User: W62 stands out on this target, a tryptophan in a helix with charged E59, K60, R61 and R63 around it. What are we looking at, and what already touches it?

The target is MRVTAIVLLIINLNTASVQQLQSLPGIGPALARRIVDFREKNHGFKRVEELLAVPGISEKRWRAIRDKVEVTPVGGNQAGVSGPHSPPRLLCELCEEGNITE

The starting antibody is VH: EVQLQESGPGLVQPSQSLSITCTVSGFSLSDYFIHWVRQSPGKGLEWLGVIYLGGITKYNAAFISRLSISKDNSKSQVFFKMNSLQTNDTAIYFCVRANIDDLTFDYWGQGTLVTVSA VL: DVLMTQTPLSLPVSLGDQASISCRSSQTLLDFEGEADPEWYLQKPGQSPKLLIYKTSKRASGVPDRFSGSGSGTDFTLKISRVEAADLGVYYCFQGLNSPPTFGGGTKLEIK

In silico complex, binder last:
């Protein structure tokens, strides 16, 4: 219940509601709906970078939210957060588990 | 040393297609976004599009019907193709690296002049 | 599209003078945290543009402190406190907060 504060720190793009997505900086109702529409059309997000394909998400908005979101890992990798020197684990199919720290 | 270098045809006839190759060195295309910008006397600097790390592209709406960007990470090359050129497409075309952390255009190629003339 | 309007179009100066270049956006350039995010680029003769200033007032690596940026909302300024020959060229303001990214029309800094 109030443990959702941890969920609000890291939001899963593949399971978040329209309301939960609106807790992200610069994400209003229309943009949150577009994010959900994208994931339904594309069978989920495979990488956080795919947010850049959503109409209305600029690179600067994506940069502001990329560390506040995660995706369900693909291929057995569990990391949805960035590694130490690379962008958020956008190529997780070949990723080794990095330093996943908050 | 970070470098980007455009290689294009120079002269193109109206209604034909333009292909430019951007070859990069000093960094990996798997780590940086590559943008395309052109510079013309009539419109100055215009953003054309971008290719992201995983190959997703975004294009300026004014060009989306005739523009295609792709890349080959193993060759360190980004490919720009624009169809149906007209004389007002005469410009210097740049490939540009965006810093992933602050998204600034931190390195630009030298540009390649493309002239569209009958 | 966000229109970026620069003035003046041409700015003749003597070496050692202060130079001031204005950029006005057709929309407020504040992100949802209240931060303005215009950038400034310099294109020297025969060269590609290079980043000078980002996030309104932050200097890129290697940019001398005689360059300063300021402004808010829709009105932004680049100042050069003591113009040197190496500063000659065309200055562009830029916004990337709203899609598509757009540049100003440029201001040519030249010695009379």
């Amino acid at each position: 219940m109030r443990v959702t504060a941890i969920v609000l720190l890291i939001i899963n793009l593949n399971t978040a509601s329209v309301q939960q997505l609106q807790s992200l900086p610069g994400i209003g109702p229309a943009l949150a709906r577009r994010i959900v529409d994208f994931r339904e059309k594309n069978h989920g997000f495979k990488r956080v970078e795919e947010l850049l394909a959503v109409p209305g998400i600029s690179e600067k908005r994506w940069r502001a939210i990329r560390d506040k979101v995660e995706v369900t890992p693909v291929g057995g990798n569990q990391a949805g957060v960035s590694g130490p020197h690379s962008p958020p684990r956008l190529l997780c199919e070949l990723c080794e588990e990095g330093n996943i720290t908050e | 040393e970070v470098q980007l270098q455009e290689s294009g045809p120079g002269l193109v006839q109206p209604s034909q297609s333009l292909s430019i190759t951007c070859t990069v060195s000093g960094f990996s295309l798997s780590d940086y976004f590559i943008h395309w910008v052109r510079q013309s006397p009539g419109k100055g600097l215009e953003w054309l599009g971008v290719i992201y790390l995983g190959g997703i592209t975004k294009y300026n709406a004014a060009f989306i019907s005739r523009l295609s960007i792709s890349k080959d990470n193993s060759k360190s090359q980004v490919f720009f193709k624009m169809n149906s050129l007209q004389t007002n497409d005469t410009a210097i075309y740049f490939c540009v690296r965006a810093n992933i952390d602050d998204l600034t255009f931190d390195y630009w190629g030298q540009g390649t002049l493309v002239t569209v003339s009958a | 599209d966000v229109l970026m309007t620069q003035t003046p179009l041409s700015l003749p100066v003597s070496l050692g003078d202060q130079a001031s270049i204005s950029c006005r956006s057709s929309q407020t350039l504040l992100d949802f945290e209240g931060e303005a995010d215009p950038e400034w680029y310099l294109q020297k003769p025969g060269q590609s543009p290079k980043l000078l200033i980002y996030k309104t007032s932050k200097r890129a690596s290697g940019v001398p402190d005689r360059f300063s940026g300021s402004g808010s909302g829709t009105d932004f300024t680049l100042k050069i406190s003591r113009v040197e020959a190496a500063d000659l060229g065309v200055y562009y303001c830029f916004q990337g907060l709203n899609s598509p990214p757009t540049f100003g029309g440029g201001t040519k800094l030249e010695i009379k």

Expert: The target is a helix-hairpin-helix DNA-binding motif class 1 domain-containing protein from an unclassified Acidobacteriota. In the starting model, VH F33 and I100 pack against W62, VH H35 and Y52 hydrogen-bond to E59, and VL F32 lies on G26 and R61. Residues are counted straight along each chain. Everything here, structures and outcomes alike, is a model's prediction; no experiment has tested it. Each mutant is compared with the current lead, the best design so far.

User: Start with CDR-L3 of VL, where neither N98 nor S99 has a steady target contact. How would you describe the impact of N98→E + S99→R on binding?

Expert: Positive, most likely, so this mutant becomes the current lead. R99 now lightly touches the target's I57, S58 and E59, while E98 still reaches nothing steadily. VH K58 loses a hydrogen bond to the backbone of I57. A positive side chain near acidic E59 may help, but the two mutations aren't separated.

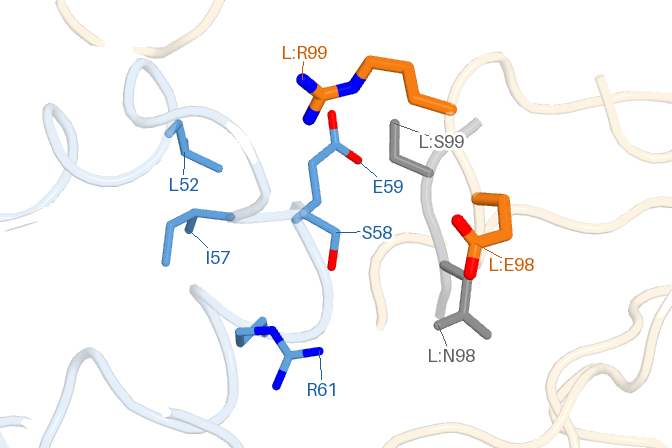
VL S99→R and N98→E near target L52, I57, S58, E59 and R61; old side chains are gray, new ones orange and target residues blue. Each close-up shows one of several predicted models, with close polar atoms joined by dashes; only those that persist from model to model count as bonds in the text.

User: Does binding survive VH L103→I + VL F32→D + VL G96→K intact? L103 is in CDR-H3, F32 in CDR-L1 and G96 in CDR-L3.

Expert: No, it's predicted to weaken greatly, and the lead stays. L103 had packed on E59, K60 and R63, and F32 on P25, G26, R61 and A64; G96 only grazed K60. The mutant's predicted pose is too uncertain to read new contacts from. Aspartate is small and charged, so it probably can't replace phenylalanine's broad nonpolar surface, though any of the three could be to blame.

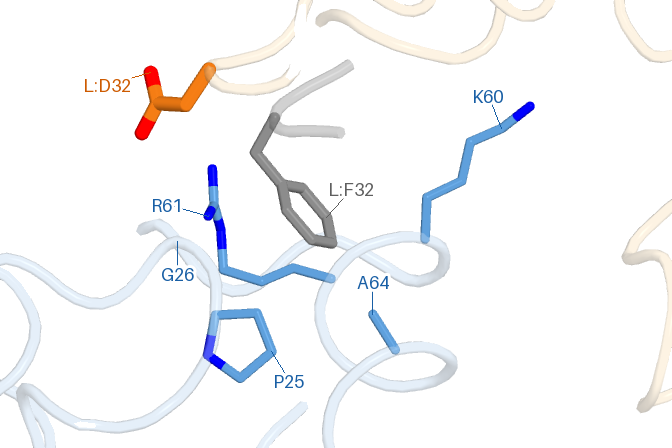
VL F32→D near target P25, G26, K60, R61 and A64, with the mutant laid onto the earlier design's pose.

User: What's the likely effect of VH G55→L + VH D101→Y + VL F32→V? That touches CDR-H2, CDR-H3 and CDR-L1.

Expert: Likely a large loss in binding, so the lead is unchanged. G55 made only slight contact with E49, but D101 held a salt bridge with R66 and a backbone hydrogen bond to R63, and F32 had its four-residue patch. Again the model settles on no reliable pose. Tyrosine can't keep D101's salt bridge, and valine is smaller than phenylalanine; either may contribute.

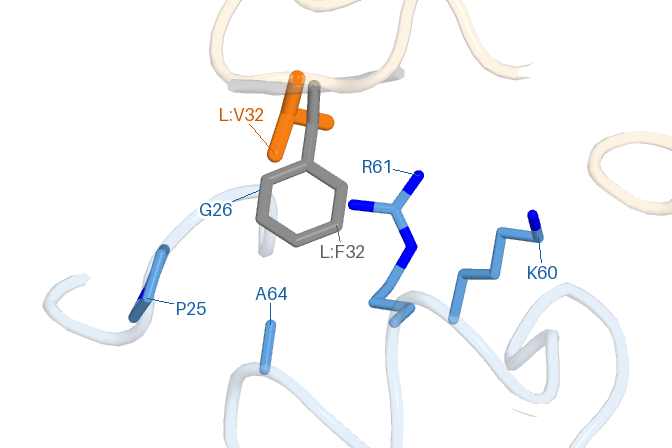
VL F32→V near target P25, G26, K60, R61 and A64, with the mutant laid onto the earlier design's pose.

User: R66 is positive and close to CDR-H3. So what's the verdict on VH I100→D alone?

Expert: Unfavourable, with weaker binding predicted; I100 stays in the lead. Yet D100 still packs on W62 and adds both a salt bridge and a backbone hydrogen bond to R66. VL R99 even gains a salt bridge with E59. The contacts don't explain the loss. One possibility is that a charge beside the tryptophan costs more than the new pairing returns.

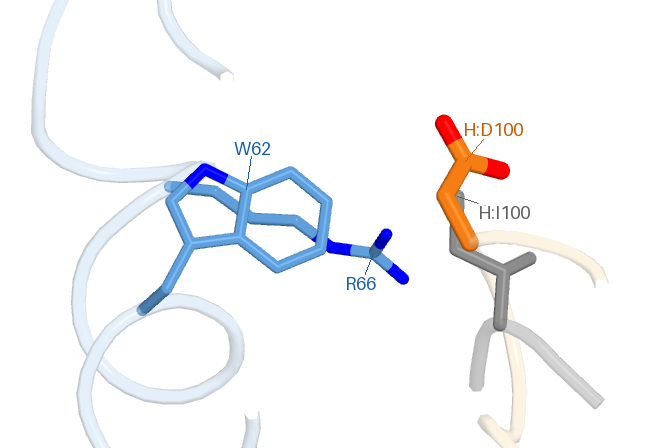
VH I100→D near target W62 and R66.

User: How would you describe the impact of VH I100→D + VL R99→I on binding?

Expert: Negative, most likely, and the lead holds. This time D100 only brushes R66 and no longer packs on W62. I99 packs on S58 but leaves I57 and E59. VH H35 and K58 pick up hydrogen bonds, to E59 and to the backbones of L52 and I57, without rescuing the mutant. Lost nonpolar cover on W62 may matter, though R99 changed too.

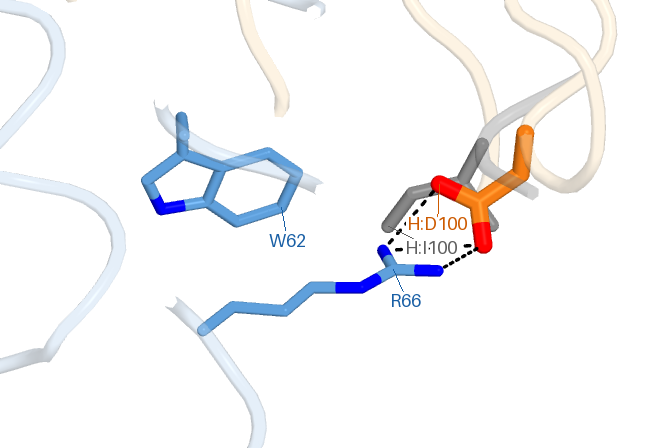
VH I100→D near target W62 and R66.

User: Back to CDR-H3. Does binding survive VH L103→F intact, given that L103 packs on E59, K60 and R63?

Expert: Yes, and it's predicted to improve by a large margin, making F103 part of the current lead. F103 keeps those three neighbours and adds W62 and R66. In exchange, I100 stops packing on W62 and D101 gives up its salt bridge with R66, though its backbone now bonds there. The larger aromatic ring probably covers more of the helix, and here it is the only mutation.

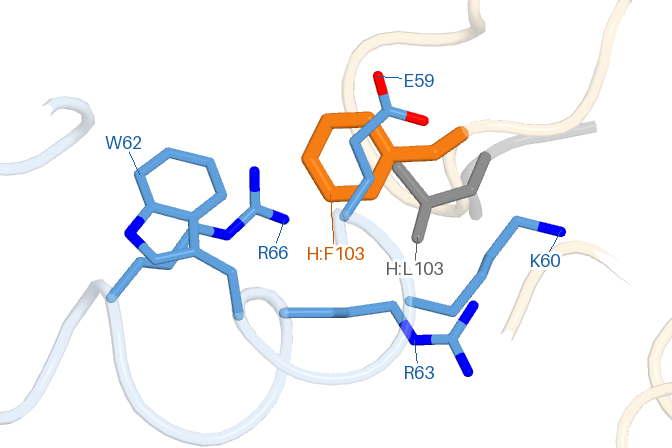
VH L103→F near target E59, K60, W62, R63 and R66.

User: What's the likely effect of VH I56→L + F103→I + T104→H, one mutation in CDR-H2 and two in CDR-H3?

Expert: Likely a large loss in binding, so this mutant is dropped. I103 keeps E59, K60 and R63 but loses W62 and R66. L56 trades E50 for L52 while staying on A53, and H104 loses T104's faint touch on K60. Nearby, F33 comes off L52 and H35 loses its hydrogen bond to E59. Isoleucine's smaller, non-aromatic side chain may be part of the reason, but three changes are mixed.

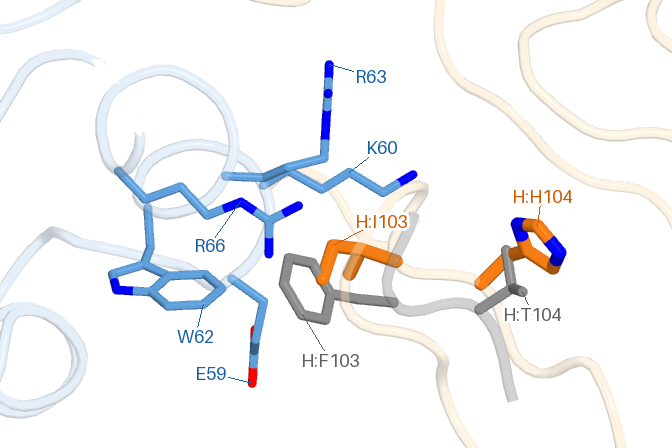
VH F103→I and T104→H near target E59, K60, W62, R63 and R66.

User: And what's the verdict on VH G54→Y + F103→I? G54 offers only a backbone hydrogen bond to E49.

Expert: Unfavourable, with much weaker binding predicted; the lead remains. Y54 itself looks useful, packing on R47 and E49 and keeping the backbone bond. I103, however, is left with only E59 and K60, and D102 loses its backbone bond to R63. The shrunken contact at 103 is a plausible cause, but the pair can't be split here.

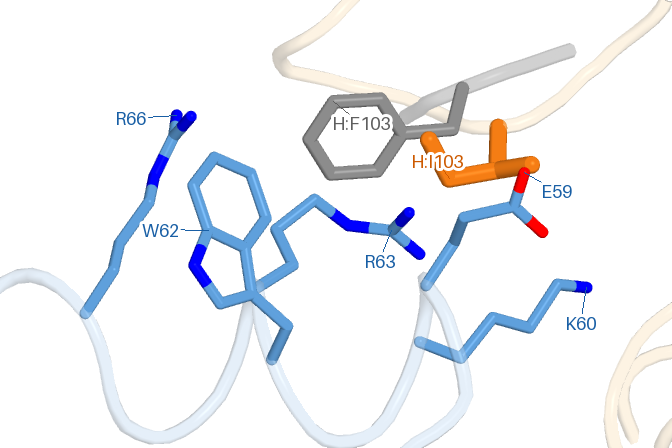
VH F103→I near target E59, K60, W62, R63 and R66.

User: F32 in CDR-L1 now packs on P25, G26, I27, L31 and R61. How would you describe the impact of VL F32→S on binding?

Expert: Strongly negative, most likely, and F32 stays. S32 merely grazes A64. The loss spreads: VL L30 drops its backbone hydrogen bond to R61, VL E33 leaves A64 and VH F103 leaves K60. Serine is small and polar, so it probably leaves this mostly nonpolar patch uncovered. No other mutation shares the blame.

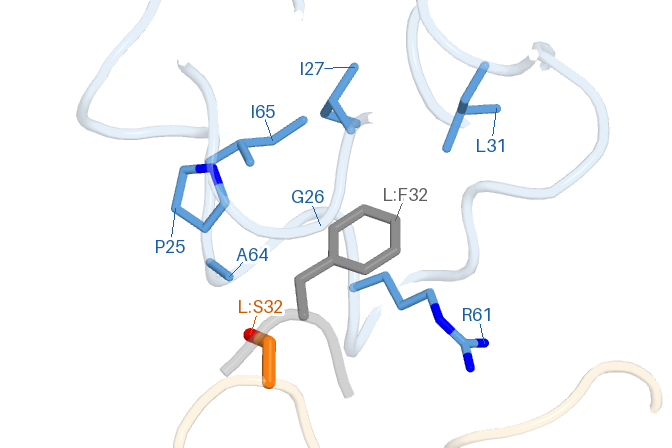
VL F32→S near target P25, G26, I27, L31, R61, A64 and I65.

User: Does binding survive VH F103→L + VL D37→N + VL L97→T intact? D37 is in CDR-L1 and L97 in CDR-L3.

Expert: No, it's expected to weaken greatly, so the lead stands. L103 keeps only E59 and K60. N37, being uncharged, can't keep D37's salt bridge with R63. T97 loses all steady contact, where L97 had packed on K60 and R61 and made backbone bonds to S58 and R61. Each change removes something, and nothing here ranks them.

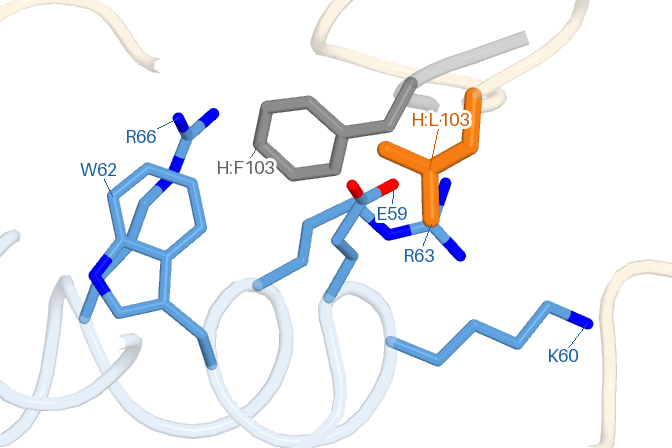
VH F103→L near target E59, K60, W62, R63 and R66.

User: What's the likely effect of VH F103→I + VL F32→S?

Expert: Likely a loss in binding, with the lead kept. I103 gives up W62 and R66, and S32 holds only P25. D101 regains its salt bridge with R66, but VL D31 loses one with R63. Two smaller side chains probably cover less surface. Oddly, the predicted drop is milder than for F32→S alone, which the contacts don't explain.

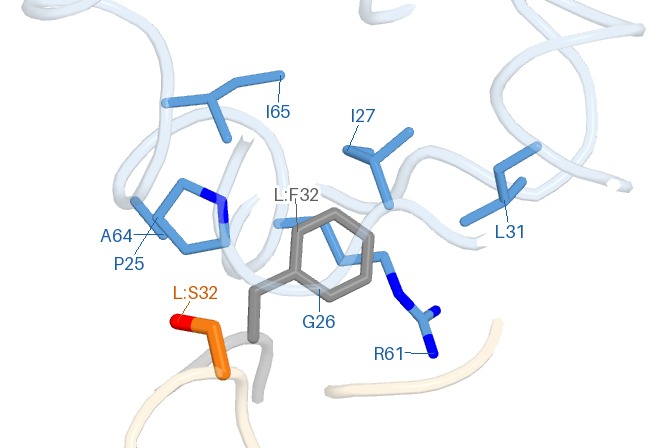
VL F32→S near target P25, G26, I27, L31, R61, A64 and I65.

User: K55 in CDR-L2 sits near R63, positive against positive. R99 now hydrogen-bonds to the backbones of L52 and I57. What's the verdict on VL K55→R + R99→L?

Expert: Unfavourable, with weaker binding predicted, and neither mutation is kept. R55 leaves the like-charge clash with R63 in place. L99 packs on G56 and S58 but can't make R99's side-chain hydrogen bonds. VH K58 gains bonds to the backbones of L52, V54 and I57, evidently not enough. Losing R99's polar reach is a possible reason.

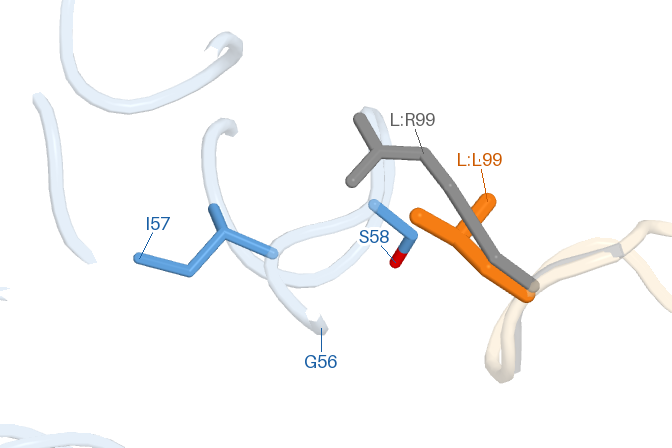
VL R99→L near target G56, I57 and S58, with the old binder laid onto the new pose.

User: How would you describe the impact of VH F103→I on binding, with nothing else changed?

Expert: Negative, most likely, so F103 stays. I103 holds E59, K60 and R63 but loses W62 and R66. I100 returns to W62, which doesn't make up for it in the prediction. The likeliest reason is the loss of the broad aromatic ring.

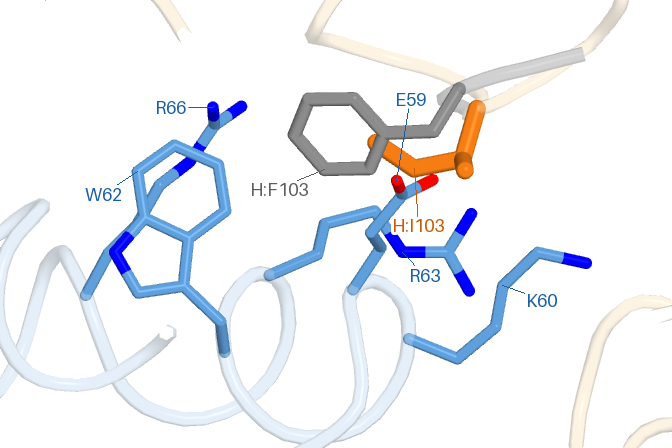
VH F103→I near target E59, K60, W62, R63 and R66.

User: Now CDR-H2, where L53 packs on E49, G54's backbone bonds to E49, and I56 packs on E50 and A53. Does binding survive VH L53→R + G54→Y + I56→L intact?

Expert: Yes, and it's predicted to improve, so all three enter the current lead. R53 forms a salt bridge with E49 and adds a backbone bond to it. Y54 packs on R47 and E49, losing its own backbone bond, while L56 shifts onto L52 and A53. Opposite charges at R53 and E49 offer a natural explanation, but the three mutations share the credit.

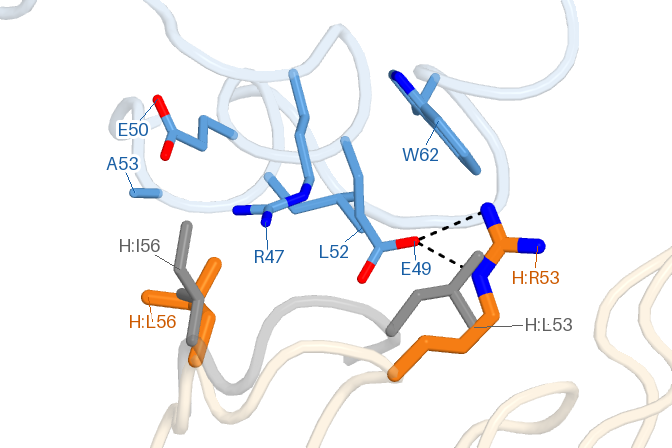
VH I56→L and L53→R near target R47, E49, E50, L52, A53 and W62.

User: What's the likely effect of VH V50→L + VL R99→T? V50, in CDR-H2, barely reaches E59.

Expert: Likely a loss in binding, and the lead holds. L50 touches E59 no more than V50 did. T99 keeps only a light contact with S58, without R99's hydrogen bonds to the L52 and I57 backbones. VH F33 also leaves W62. Threonine's shorter, uncharged side chain may be the weak point, though V50→L isn't cleared.

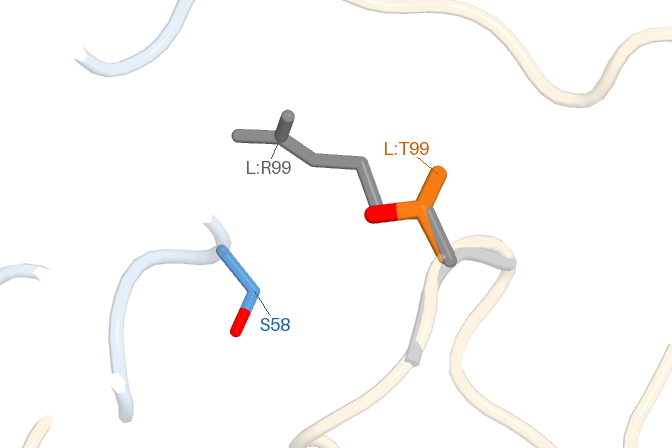
VL R99→T near target S58, with the old binder laid onto the new pose.

User: Y52 in CDR-H2 packs on L52 and E59 and hydrogen-bonds to E59. D102 in CDR-H3 makes a backbone bond to R63. What's the verdict on VH Y52→T + D102→V?

Expert: Unfavourable, with weaker binding predicted; the lead is unchanged. T52 only skims E49 and L52 and loses E59 altogether. V102 keeps the backbone bond to R63. F33 comes off W62, and R53 loses its backbone bond to E49. Tyrosine's larger aromatic side chain probably matters at 52, but D102→V could contribute.

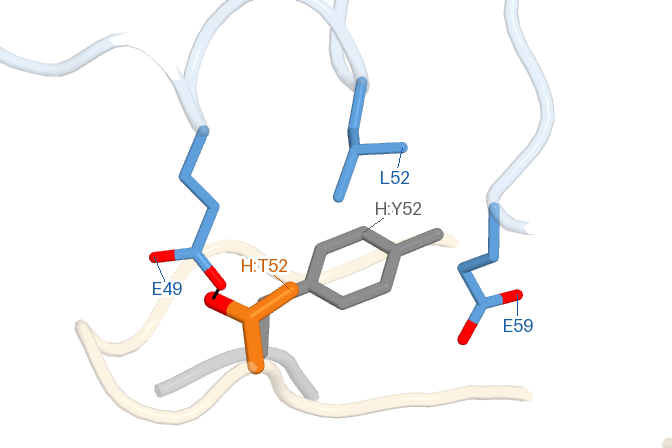
VH Y52→T near target E49, L52 and E59.

User: So which design ends up best, and what does this target want from a binder?

Expert: The best is the mutant with R53, Y54 and L56 in VH, which also carries VH F103 and VL E98 and R99. It is predicted to bind far better than the start.

Its sequences are VH: EVQLQESGPGLVQPSQSLSITCTVSGFSLSDYFIHWVRQSPGKGLEWLGVIYRYGLTKYNAAFISRLSISKDNSKSQVFFKMNSLQTNDTAIYFCVRANIDDFTFDYWGQGTLVTVSA VL: DVLMTQTPLSLPVSLGDQASISCRSSQTLLDFEGEADPEWYLQKPGQSPKLLIYKTSKRASGVPDRFSGSGSGTDFTLKISRVEAADLGVYYCFQGLERPPTFGGGTKLEIK

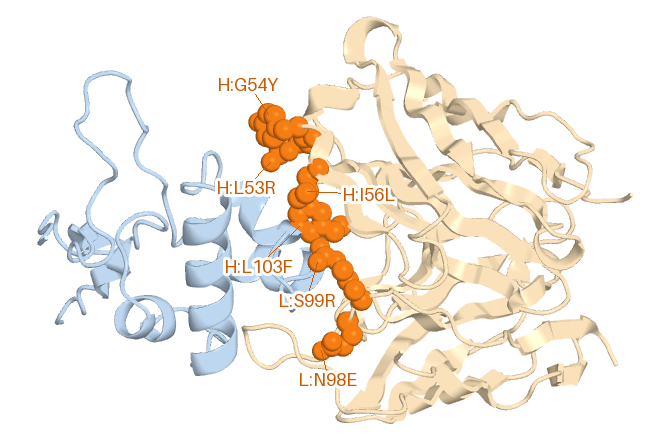
The whole final complex, target pale blue and binder pale orange, with the side chains that differ from the start as orange spheres.

The predictions favor two large aromatics above all. VH 103 wants phenylalanine across E59, K60, W62, R63 and R66; leucine and isoleucine each do worse in a direct comparison. VL 32 wants phenylalanine over P25, G26, I27, L31 and R61; serine alone is costly, and aspartate and valine appear only in failed combinations.

Around them, charge should match. Arginine at VH 53 suits E49, alongside tyrosine at 54 and leucine at 56, though these were credited only as a set. Arginine at VL 99 looks worth keeping, since isoleucine, leucine and threonine all accompany losses, always with a second mutation. Tyrosine at VH 52 and aspartate at VL 37 look useful on similarly shared evidence.

What to avoid is shrinking either phenylalanine, or putting aspartate at VH 100 to chase R66: that loses even when the salt bridge forms. A new contact in a model isn't by itself a predicted gain.